# Side-chain changes in a nanobody against a Flavobacteriales glyoxalase

The target is a glyoxalase from Flavobacteriales, or possibly one domain of it. The site combines an extended loop with helices whose hydrophobic side chains lie beside several charged ones.

Target sequence: MTSKIELRENLNIEISESVTAEELFQNTVLRPVIKLQNDVFMTHFFHYLNNMKINWESFSSEKRNTFIENSFQKDNILKNTYIGMVIGMMDAEELQIYYKENKMFNKRIINMITERLKSQIVK

Starting nanobody sequence: QLQLVESGGGLVQAGGSMRLSCAASGSISTKLMGWHRQAPGKQRELVAAISRGGTYYDDSVKGRFTISRDNTKNTVYLQMNSLKVEDTAVYYCARQTIDGSKIYAYWGQGTQVTVSS

Co-folded model of the target and the binder:
């Protein structure tokens, strides 16, 4: 008998619509991990730029933002690398939650990382 | 079975502060723990939650309430500052699980918080 079955026997209510399960996981797991990994994300992205021989200093702010957005939308290796850097920081219980909605959580992860990089790499 | 025992509730004047404690009978260090409240005639609502790396707060308490934990004492705290009459409720400690799109909770017995004007 799993601990989840025992918890279910003791639970009498679903949590109300004041917060979704996905919002709770995003705020208690995804955002903290992404904040923790910030220096890793920045280090990897500048390595990525160097490998592509991008003269980043010559880009306007608008061009930098567009490049970041397009890279995370179109480069599956880049996306999967960053997703791995996030989920690798989860414990097993968190990872089980992630896998139940991993396509949706991946979209949220990539969105949050994209916005985080844009906010820091403008300069 | 994990046992959760709340304490620290009572009567407090509006603008005041209070700290709730939730003692757990086992380790909480990797668990999603939360504080919920239920005012008379209202549904139980999530107030704050904590996992090993992060926190969640309902918009009505952001900036006033702080959830924390002491893993060596297996205790979760809710520091409540700038209390308002609408914070009056029974406060419940919970161990929470997410399964699909649903949040499930195992509850303590609750502690009454009453904020007088």
């Amino acid at each position: 008998m799993t601990s989840k079955i025992e918890l279910r026997e003791n639970l009498n209510i679903e949590i109300s619509e004041s917060v979704t399960a996905e919002e709770l996981f995003q705020n208690t797991v995804l955002r903290p991990v992404i904040k923790l990994q910030n220096d890793v994300f920045m280090t990897h992205f500048f390595h990525y730029l160097n490998n592509m021989k991008i003269n980043w200093e010559s880009f306007s702010s608008e061009k930098r933002n567009t490049f970041i957005e397009n890279s995370f939308q179109k480069d599956n290796i880049l996306k999967n690398t960053y997703i791995g850097m996030v989920i690798g920081m989860m414990d097993a219980e968190e990872l089980q939650i992630y896998y139940k909605e991993n396509k949706m959580f991946n979209k949220r992860i990539i969105n949050m990382i994209t916005e985080r990089l844009k906010s820091q790499i403008v300069k | 079975q994990l046992q959760l025992v709340e304490s620290g509730g009572g009567l407090v004047q509006a603008g005041g502060s209070m700290r709730l404690s939730c003692a757990a009978s086992g380790s909480i260090s990797t668990k999603l723990m939360g504080w919920h409240r239920q005012a008379p005639g209202k549904q139980r609502e999530l107030v704050a939650a904590i996992s090993r790396g992060g926190t969640y707060y309902d918009d009505s308490v952001k900036g006033r309430f702080t959830i924390s934990r002491d893993n060596t004492k297996n205790t979760v705290y809710l520091q409540m500052n700038s209390l308002k009459v609408e914070d009056t409720a029974v406060y419940y400690c919970a161990r929470q699980t997410i399964d699909g799109s649903k949040i499930y909770a195992y509850w303590g017995q609750g502690t009454q918080v009453t904020v007088s004007s």

All structures and outcomes here are computed predictions, and none has been measured in a lab. Numbering runs sequentially along each chain, without an antibody scheme. Each candidate changes the incumbent, the best nanobody so far, and is compared with it.

## Ile103→Leu + Ala105→Lys

This candidate ranks far lower. In the binder's CDR3 loop, Ile103 pairs its backbone with target Ile15 and packs against Ile15, Ala21 and Leu24, while Ala105 grazes target Leu11 and Ile15. No reliable pose emerges, so either altered branching or a charge among hydrophobic neighbours could be responsible.

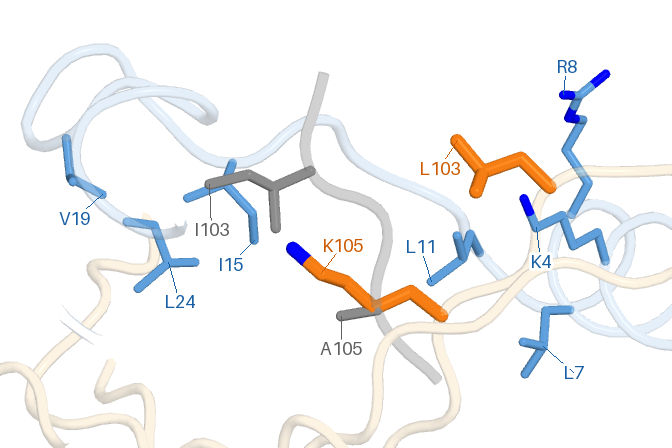
Ile103→Leu + Ala105→Lys is overlaid on the earlier pose, with old side chains gray, new ones orange and target residues, including Leu11, Ile15 and Leu24, blue. Only one of the repeated predictions is pictured each time, with dashes for its possible hydrogen bonds; the description keeps to bonds found in a majority of the models.

## Gly54→Asn

Predicted binding is greatly reduced. Gly54, in CDR2, makes a backbone-to-backbone hydrogen bond with target Thr28. The asparagine variant cannot be placed with confidence; perhaps such a close approach leaves little room for a side chain.

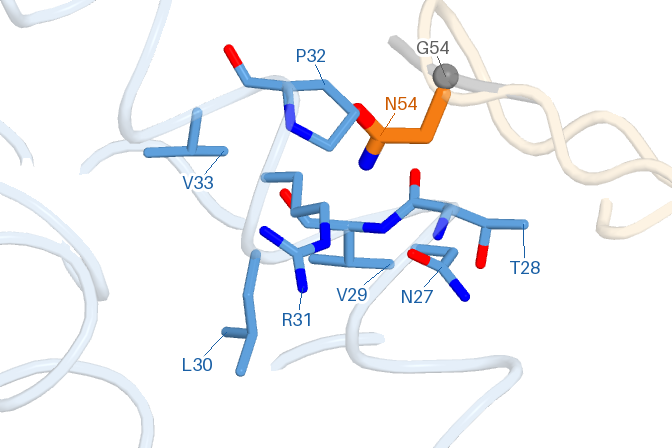
Gly54→Asn is overlaid on the earlier pose near target Asn27, Thr28 and Pro32.

## Tyr104→Leu + Tyr106→Ile

The pair ranks far worse. These CDR3 tyrosines cover the target's N-terminal region, Tyr104 resting on target Leu11 and Tyr106 on target Leu7 and Asn10. Smaller aliphatic groups may cover it poorly, though the new pose is too uncertain to tell.

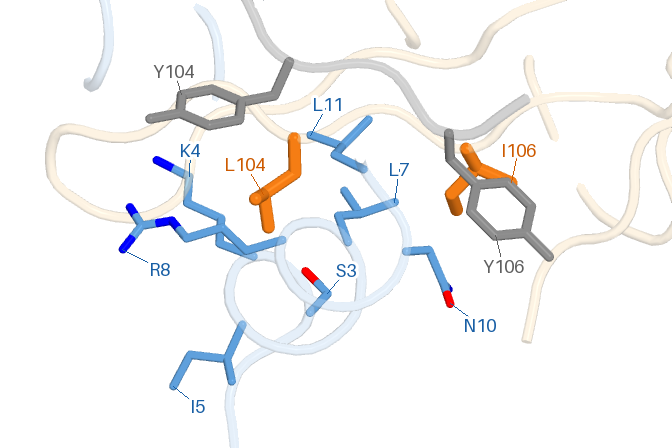
Tyr104→Leu + Tyr106→Ile is laid onto the earlier pose beside target Leu7, Asn10 and Leu11.

## Tyr56→Trp + Tyr104→Ile

Together these sharply reduce predicted binding. Tyr56, in CDR2, lies against target Val19, Leu24 and Asn27, and binder Tyr104 against target Leu11. Without a dependable new pose, crowding by tryptophan and loss of the ring at 104 are both plausible causes.

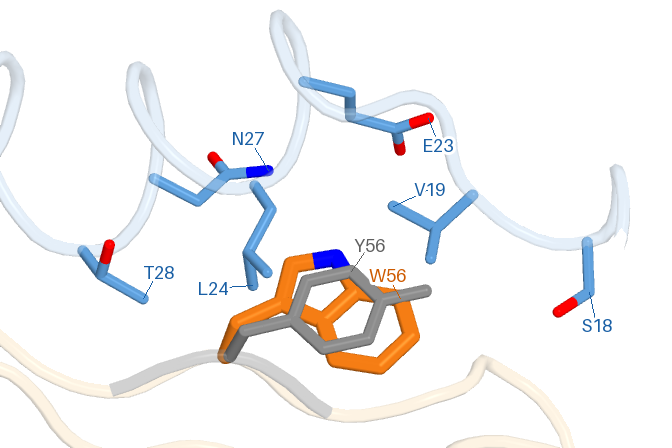
Tyr56→Trp is overlaid on the earlier pose among target Val19, Leu24 and Asn27.

## Leu32→Met + Tyr56→Lys

The result ranks much lower. Leu32, in CDR1, meets target Leu24 and Thr28, sharing Leu24 with binder Tyr56. Flexible replacements, one of them charged, may suit this hydrophobic patch badly, but their contacts cannot be modelled reliably.

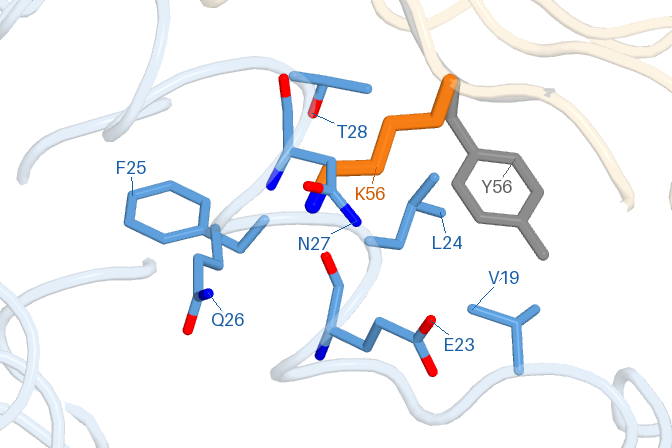
Tyr56→Lys is laid onto the earlier pose near target Val19, Glu23 and Leu24.

## Lys102→Arg

Predicted binding is essentially unchanged. Lys102, in CDR3, packs against target Glu14 and forms a salt bridge with it. Arginine keeps the charge but only brushes target Ile13 and Ala21, while binder Tyr104 gains packing on Ile13. The bridge may be dispensable, or its loss offset. Lysine stays.

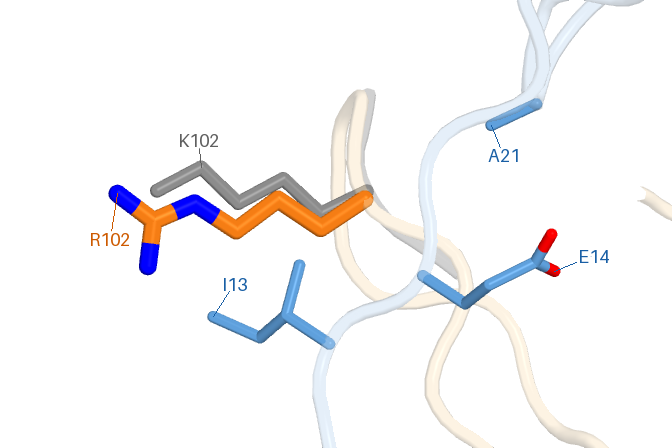
Lys102→Arg is shown with target Ile13, Glu14 and Ala21.

## Arg52→Lys

This change ranks about level with the incumbent and is not kept. Lysine preserves the CDR2 arginine's salt bridges to target Asp91 and Glu94 but loses its hydrogen bond to the target's Met89 backbone. Positive charge therefore seems more important here than that bond.

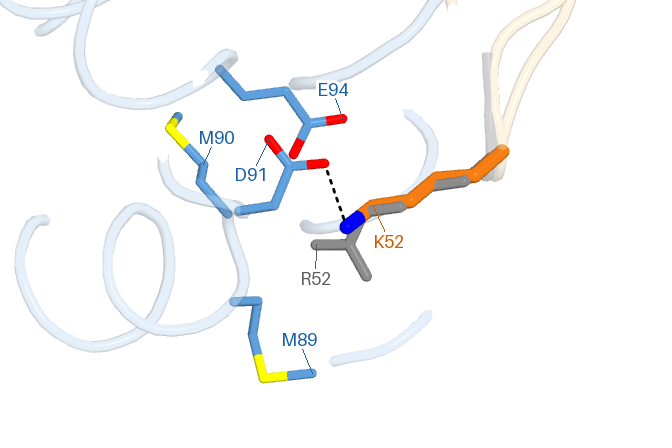
Arg52→Lys appears beside target Met89, Asp91 and Glu94.

## Tyr56→Pro

Proline ranks far worse. It removes the aromatic ring lying on target Val19, Leu24 and Asn27, and no trustworthy pose results. Proline also constrains the backbone, so lost packing and a distorted CDR2 could each contribute.

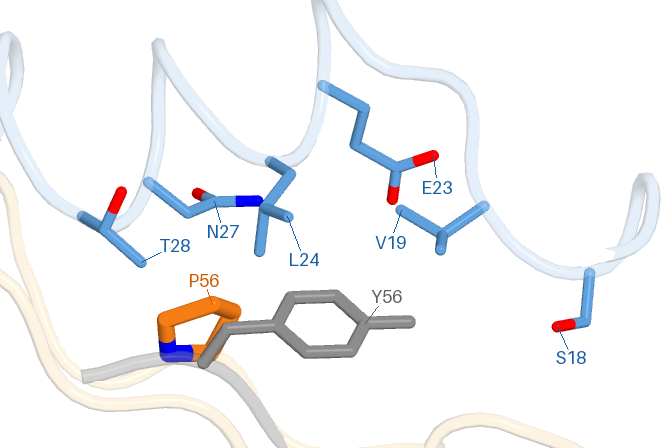
Tyr56→Pro is overlaid on the earlier pose beside target Val19, Leu24 and Asn27.

## Gly53→Leu + Ser101→Ala

Predicted binding is improved, and both changes enter the incumbent. In CDR2, Gly53 only skims target Thr28 and Pro32, whereas leucine packs against Val29. In CDR3, position 101 remains peripheral, trading slight contact with target Glu22 for Glu101 while staying near Ala21.

Binder His36 and Trp107 lose packing on target Ile15, as does binder Ile98 on target Ala21. Leucine's hydrophobic contact may outweigh these losses, but neither change is tested alone.

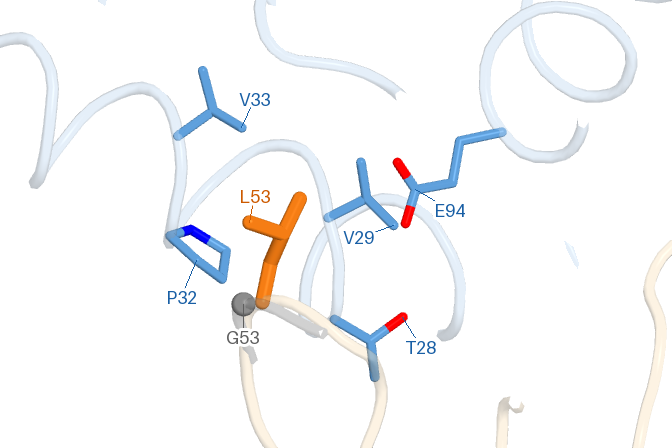
Gly53→Leu is shown with target Thr28, Val29 and Pro32.

## Tyr56→His + Ile98→Val

This candidate ranks far below the new incumbent. There, binder Tyr56 contacts target Val19, Glu23, Leu24 and Asn27, while Ile98 in CDR3 sits against target Leu24, Phe25 and Ile97. Both replacements are smaller and might leave gaps around Leu24, although no reliable pose confirms this.

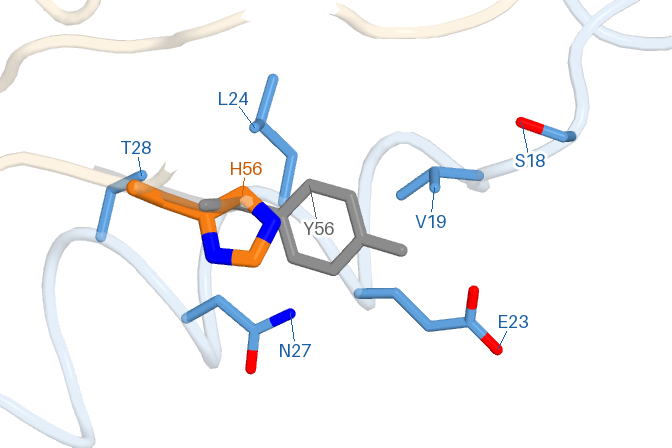
Tyr56→His appears among target Val19, Glu23, Leu24 and Asn27.

## Leu53→Phe + Thr97→Val

Predicted binding is strongly reduced. Binder Leu53 rests on target Val29, and Thr97 in CDR3 scarcely reaches target Glu93. The variant's placement is uncertain: phenylalanine may be too bulky, or threonine's hydroxyl may help shape its loop.

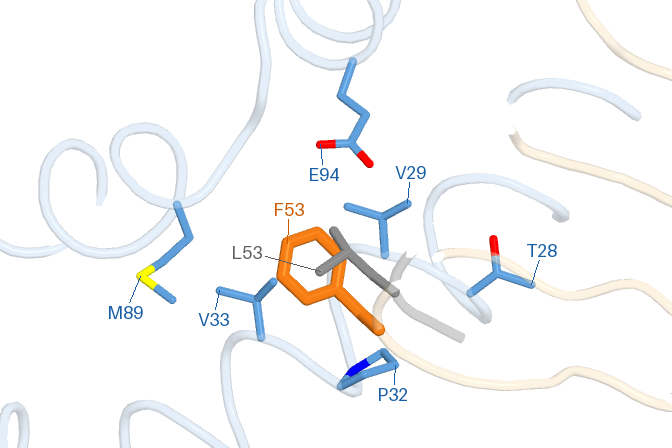
Leu53→Phe is shown near target Val29, Pro32 and Val33.

## Leu53→His

Histidine ranks lower. It retains leucine's contact with target Val29, adds Pro32, Val33 and Glu94, and hydrogen-bonds to Glu94. CDR3 also gains contacts with target Glu14 and Ile15, while binder Arg52 loses packing on target Asp91. The contacts do not readily explain the decline; burying a polar ring may cost more than it returns.

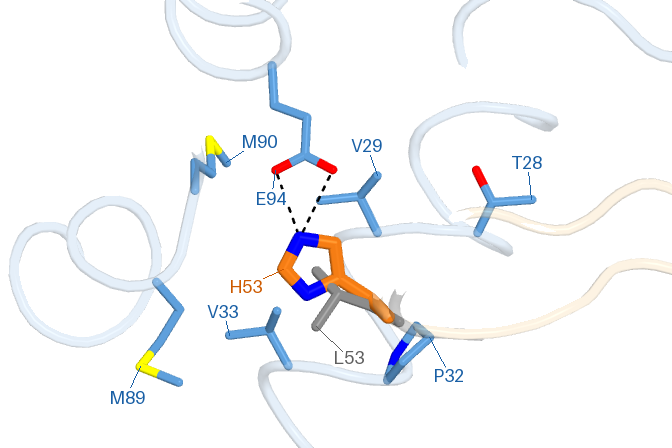
Leu53→His appears with target Val29, Pro32, Val33 and Glu94.

## Gln96→Leu

This candidate ranks higher and becomes the incumbent. Glutamine at this CDR3 position lightly touches target Leu24, and leucine only grazes Ile15 and Leu24. Elsewhere, framework His36 and the backbone of framework Leu46 gain hydrogen bonds to target Glu17, though Leu46 loses packing on target Val19. Binder Lys102 gains packing on target Glu14. The benefit may be indirect, with leucine helping neighbouring residues settle against the target loop.

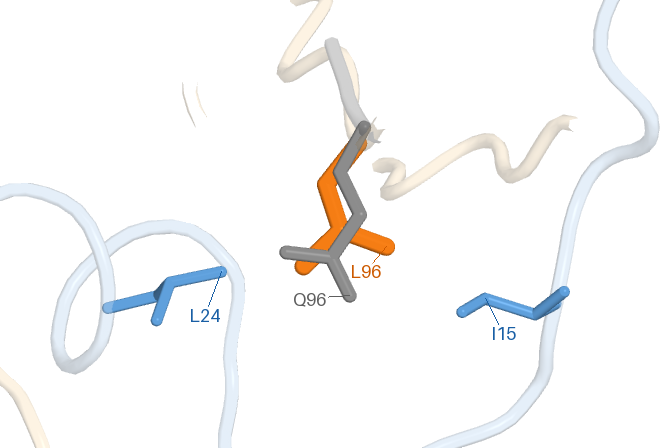
Gln96→Leu is shown beside target Ile15 and Leu24.

## Gly54→Asn + Tyr106→His

The combination ranks worse. Asn54 packs against target Thr28 and Pro32 and bonds to the Asn27 backbone, but glycine's backbone bond to Thr28 is gone. His106 meets target Leu11 instead of Asn10. Binder Lys31 gains a salt bridge to target Glu93, and binder Leu53 reaches Pro32. The lost backbone bond is a plausible cause, though histidine's share is unknown.

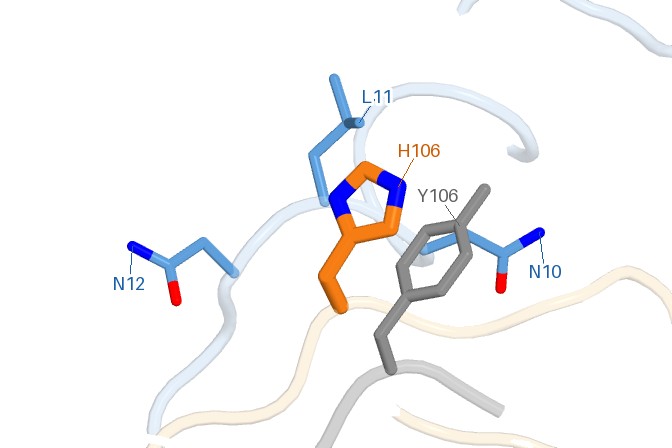
Tyr106→His appears with target Asn10, Leu11 and Asn12.

## Thr55→Gln + Ile98→Phe

Predicted binding is reduced. Position 55, in CDR2, remains at the fringe of target Asn27 and Thr28. Phe98 keeps isoleucine's contacts with target Leu24, Phe25 and Ile97 and adds Ala21, while binder Leu46 gains Leu24. However, binder Lys102 loses its salt bridge to target Glu14, and binder Tyr106 leaves target Asn10. The larger ring may nudge CDR3 out of place.

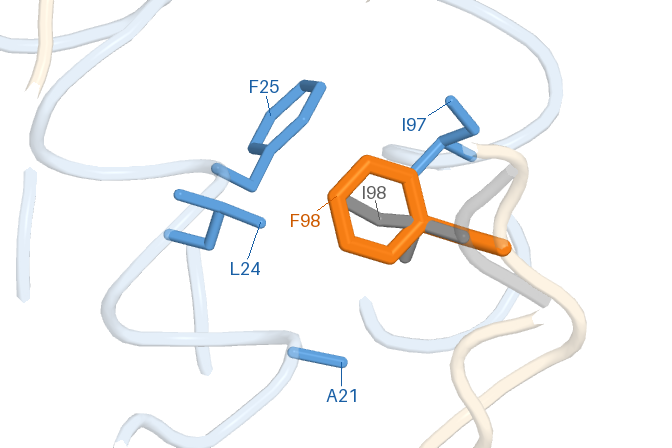
Ile98→Phe is shown among target Ala21, Leu24, Phe25 and Ile97.

## Ile98→Thr + Ala105→Leu

This pair ranks lower, and the pose shifts. Thr98 contacts target Ile97 and Lys100, abandoning Leu24 and Phe25. Leu105 meets target Thr20 and Ala21, giving up alanine's backbone bond to Ile13 and packing on Ile15. Binder Leu32 moves from target Thr28 to Phe25 and Val29, and the framework bonds to target Glu17 disappear. Polarity at 98, bulk at 105, or both may drive the rearrangement.

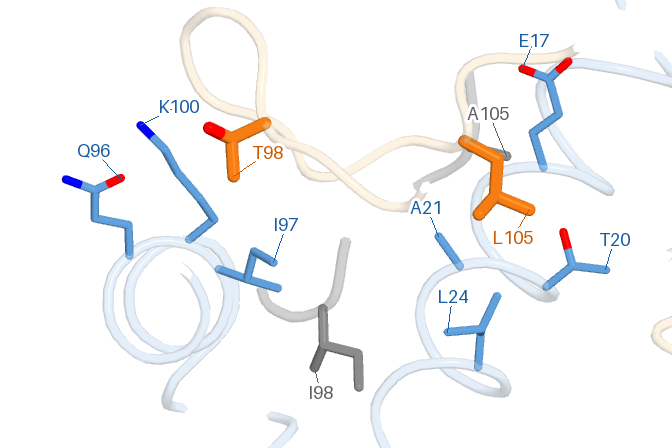
Ile98→Thr + Ala105→Leu is shown with the old binder laid onto the new pose, near target Thr20, Ala21, Ile97 and Lys100.

## Gly54→Gln

Glutamine greatly reduces predicted binding. It packs against target Thr28 and Pro32 but forfeits the backbone bond to Thr28, and binder Tyr106 loses target Asn10. New contacts from binder Lys31 to target Glu93 and binder Leu53 to Pro32 do not compensate. As with asparagine, a side chain seems to obstruct close backbone pairing.

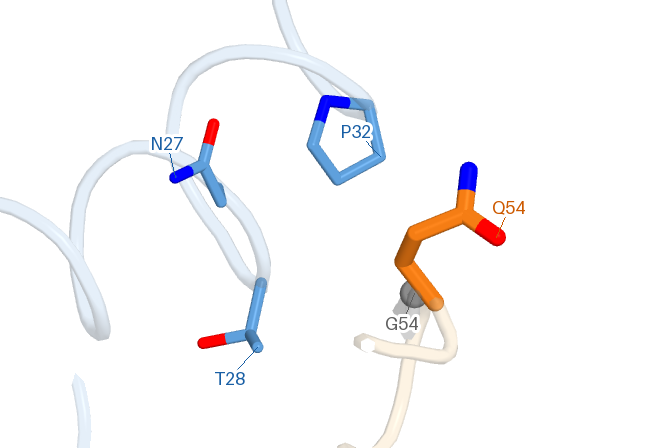
Gly54→Gln appears beside target Asn27, Thr28 and Pro32.

## The final design and what the target wants

The best design carries Gly53→Leu + Gln96→Leu + Ser101→Ala. It ranks far better than the start, and its interface is predicted with moderate confidence.

Final nanobody sequence: QLQLVESGGGLVQAGGSMRLSCAASGSISTKLMGWHRQAPGKQRELVAAISRLGTYYDDSVKGRFTISRDNTKNTVYLQMNSLKVEDTAVYYCARLTIDGAKIYAYWGQGTQVTVSS

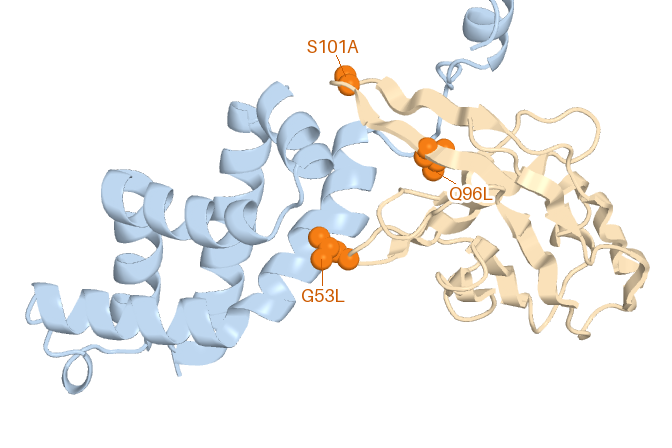
The whole final complex shows the target in pale blue, the binder in pale orange and side chains differing from the start as orange spheres.

The predictions favor closely fitted hydrophobic groups on the target's helices. Binder Leu32, Tyr56 and Ile98 surround target Leu24, and binder Leu53 covers target Val29, where histidine fares worse despite its extra contacts. At binder position 96, leucine is preferred to glutamine even with little direct contact.

They also favor backbone pairing: binder Gly54 with target Thr28, and binder Ile103 and Ala105 with target Ile15 and Ile13, respectively. Nearby, framework His36 and Leu46 hydrogen-bond to target Glu17, and binder Tyr104 and Tyr106 cover the target from Asn10 to Glu14.

Complementary charges complete the modelled interface. Arginine and lysine serve about equally at binder 52, facing target Asp91 and Glu94, and at binder 102. Binder Arg95 and Asp99 pair with target Glu93 and Lys100, though neither is varied.

The predictions argue most directly against asparagine or glutamine at binder 54 and proline at 56. With less certainty, because the changes come in pairs, they also discourage other replacements for Tyr56, resizing Ile98, enlarging Ala105 and removing the CDR3 tyrosines.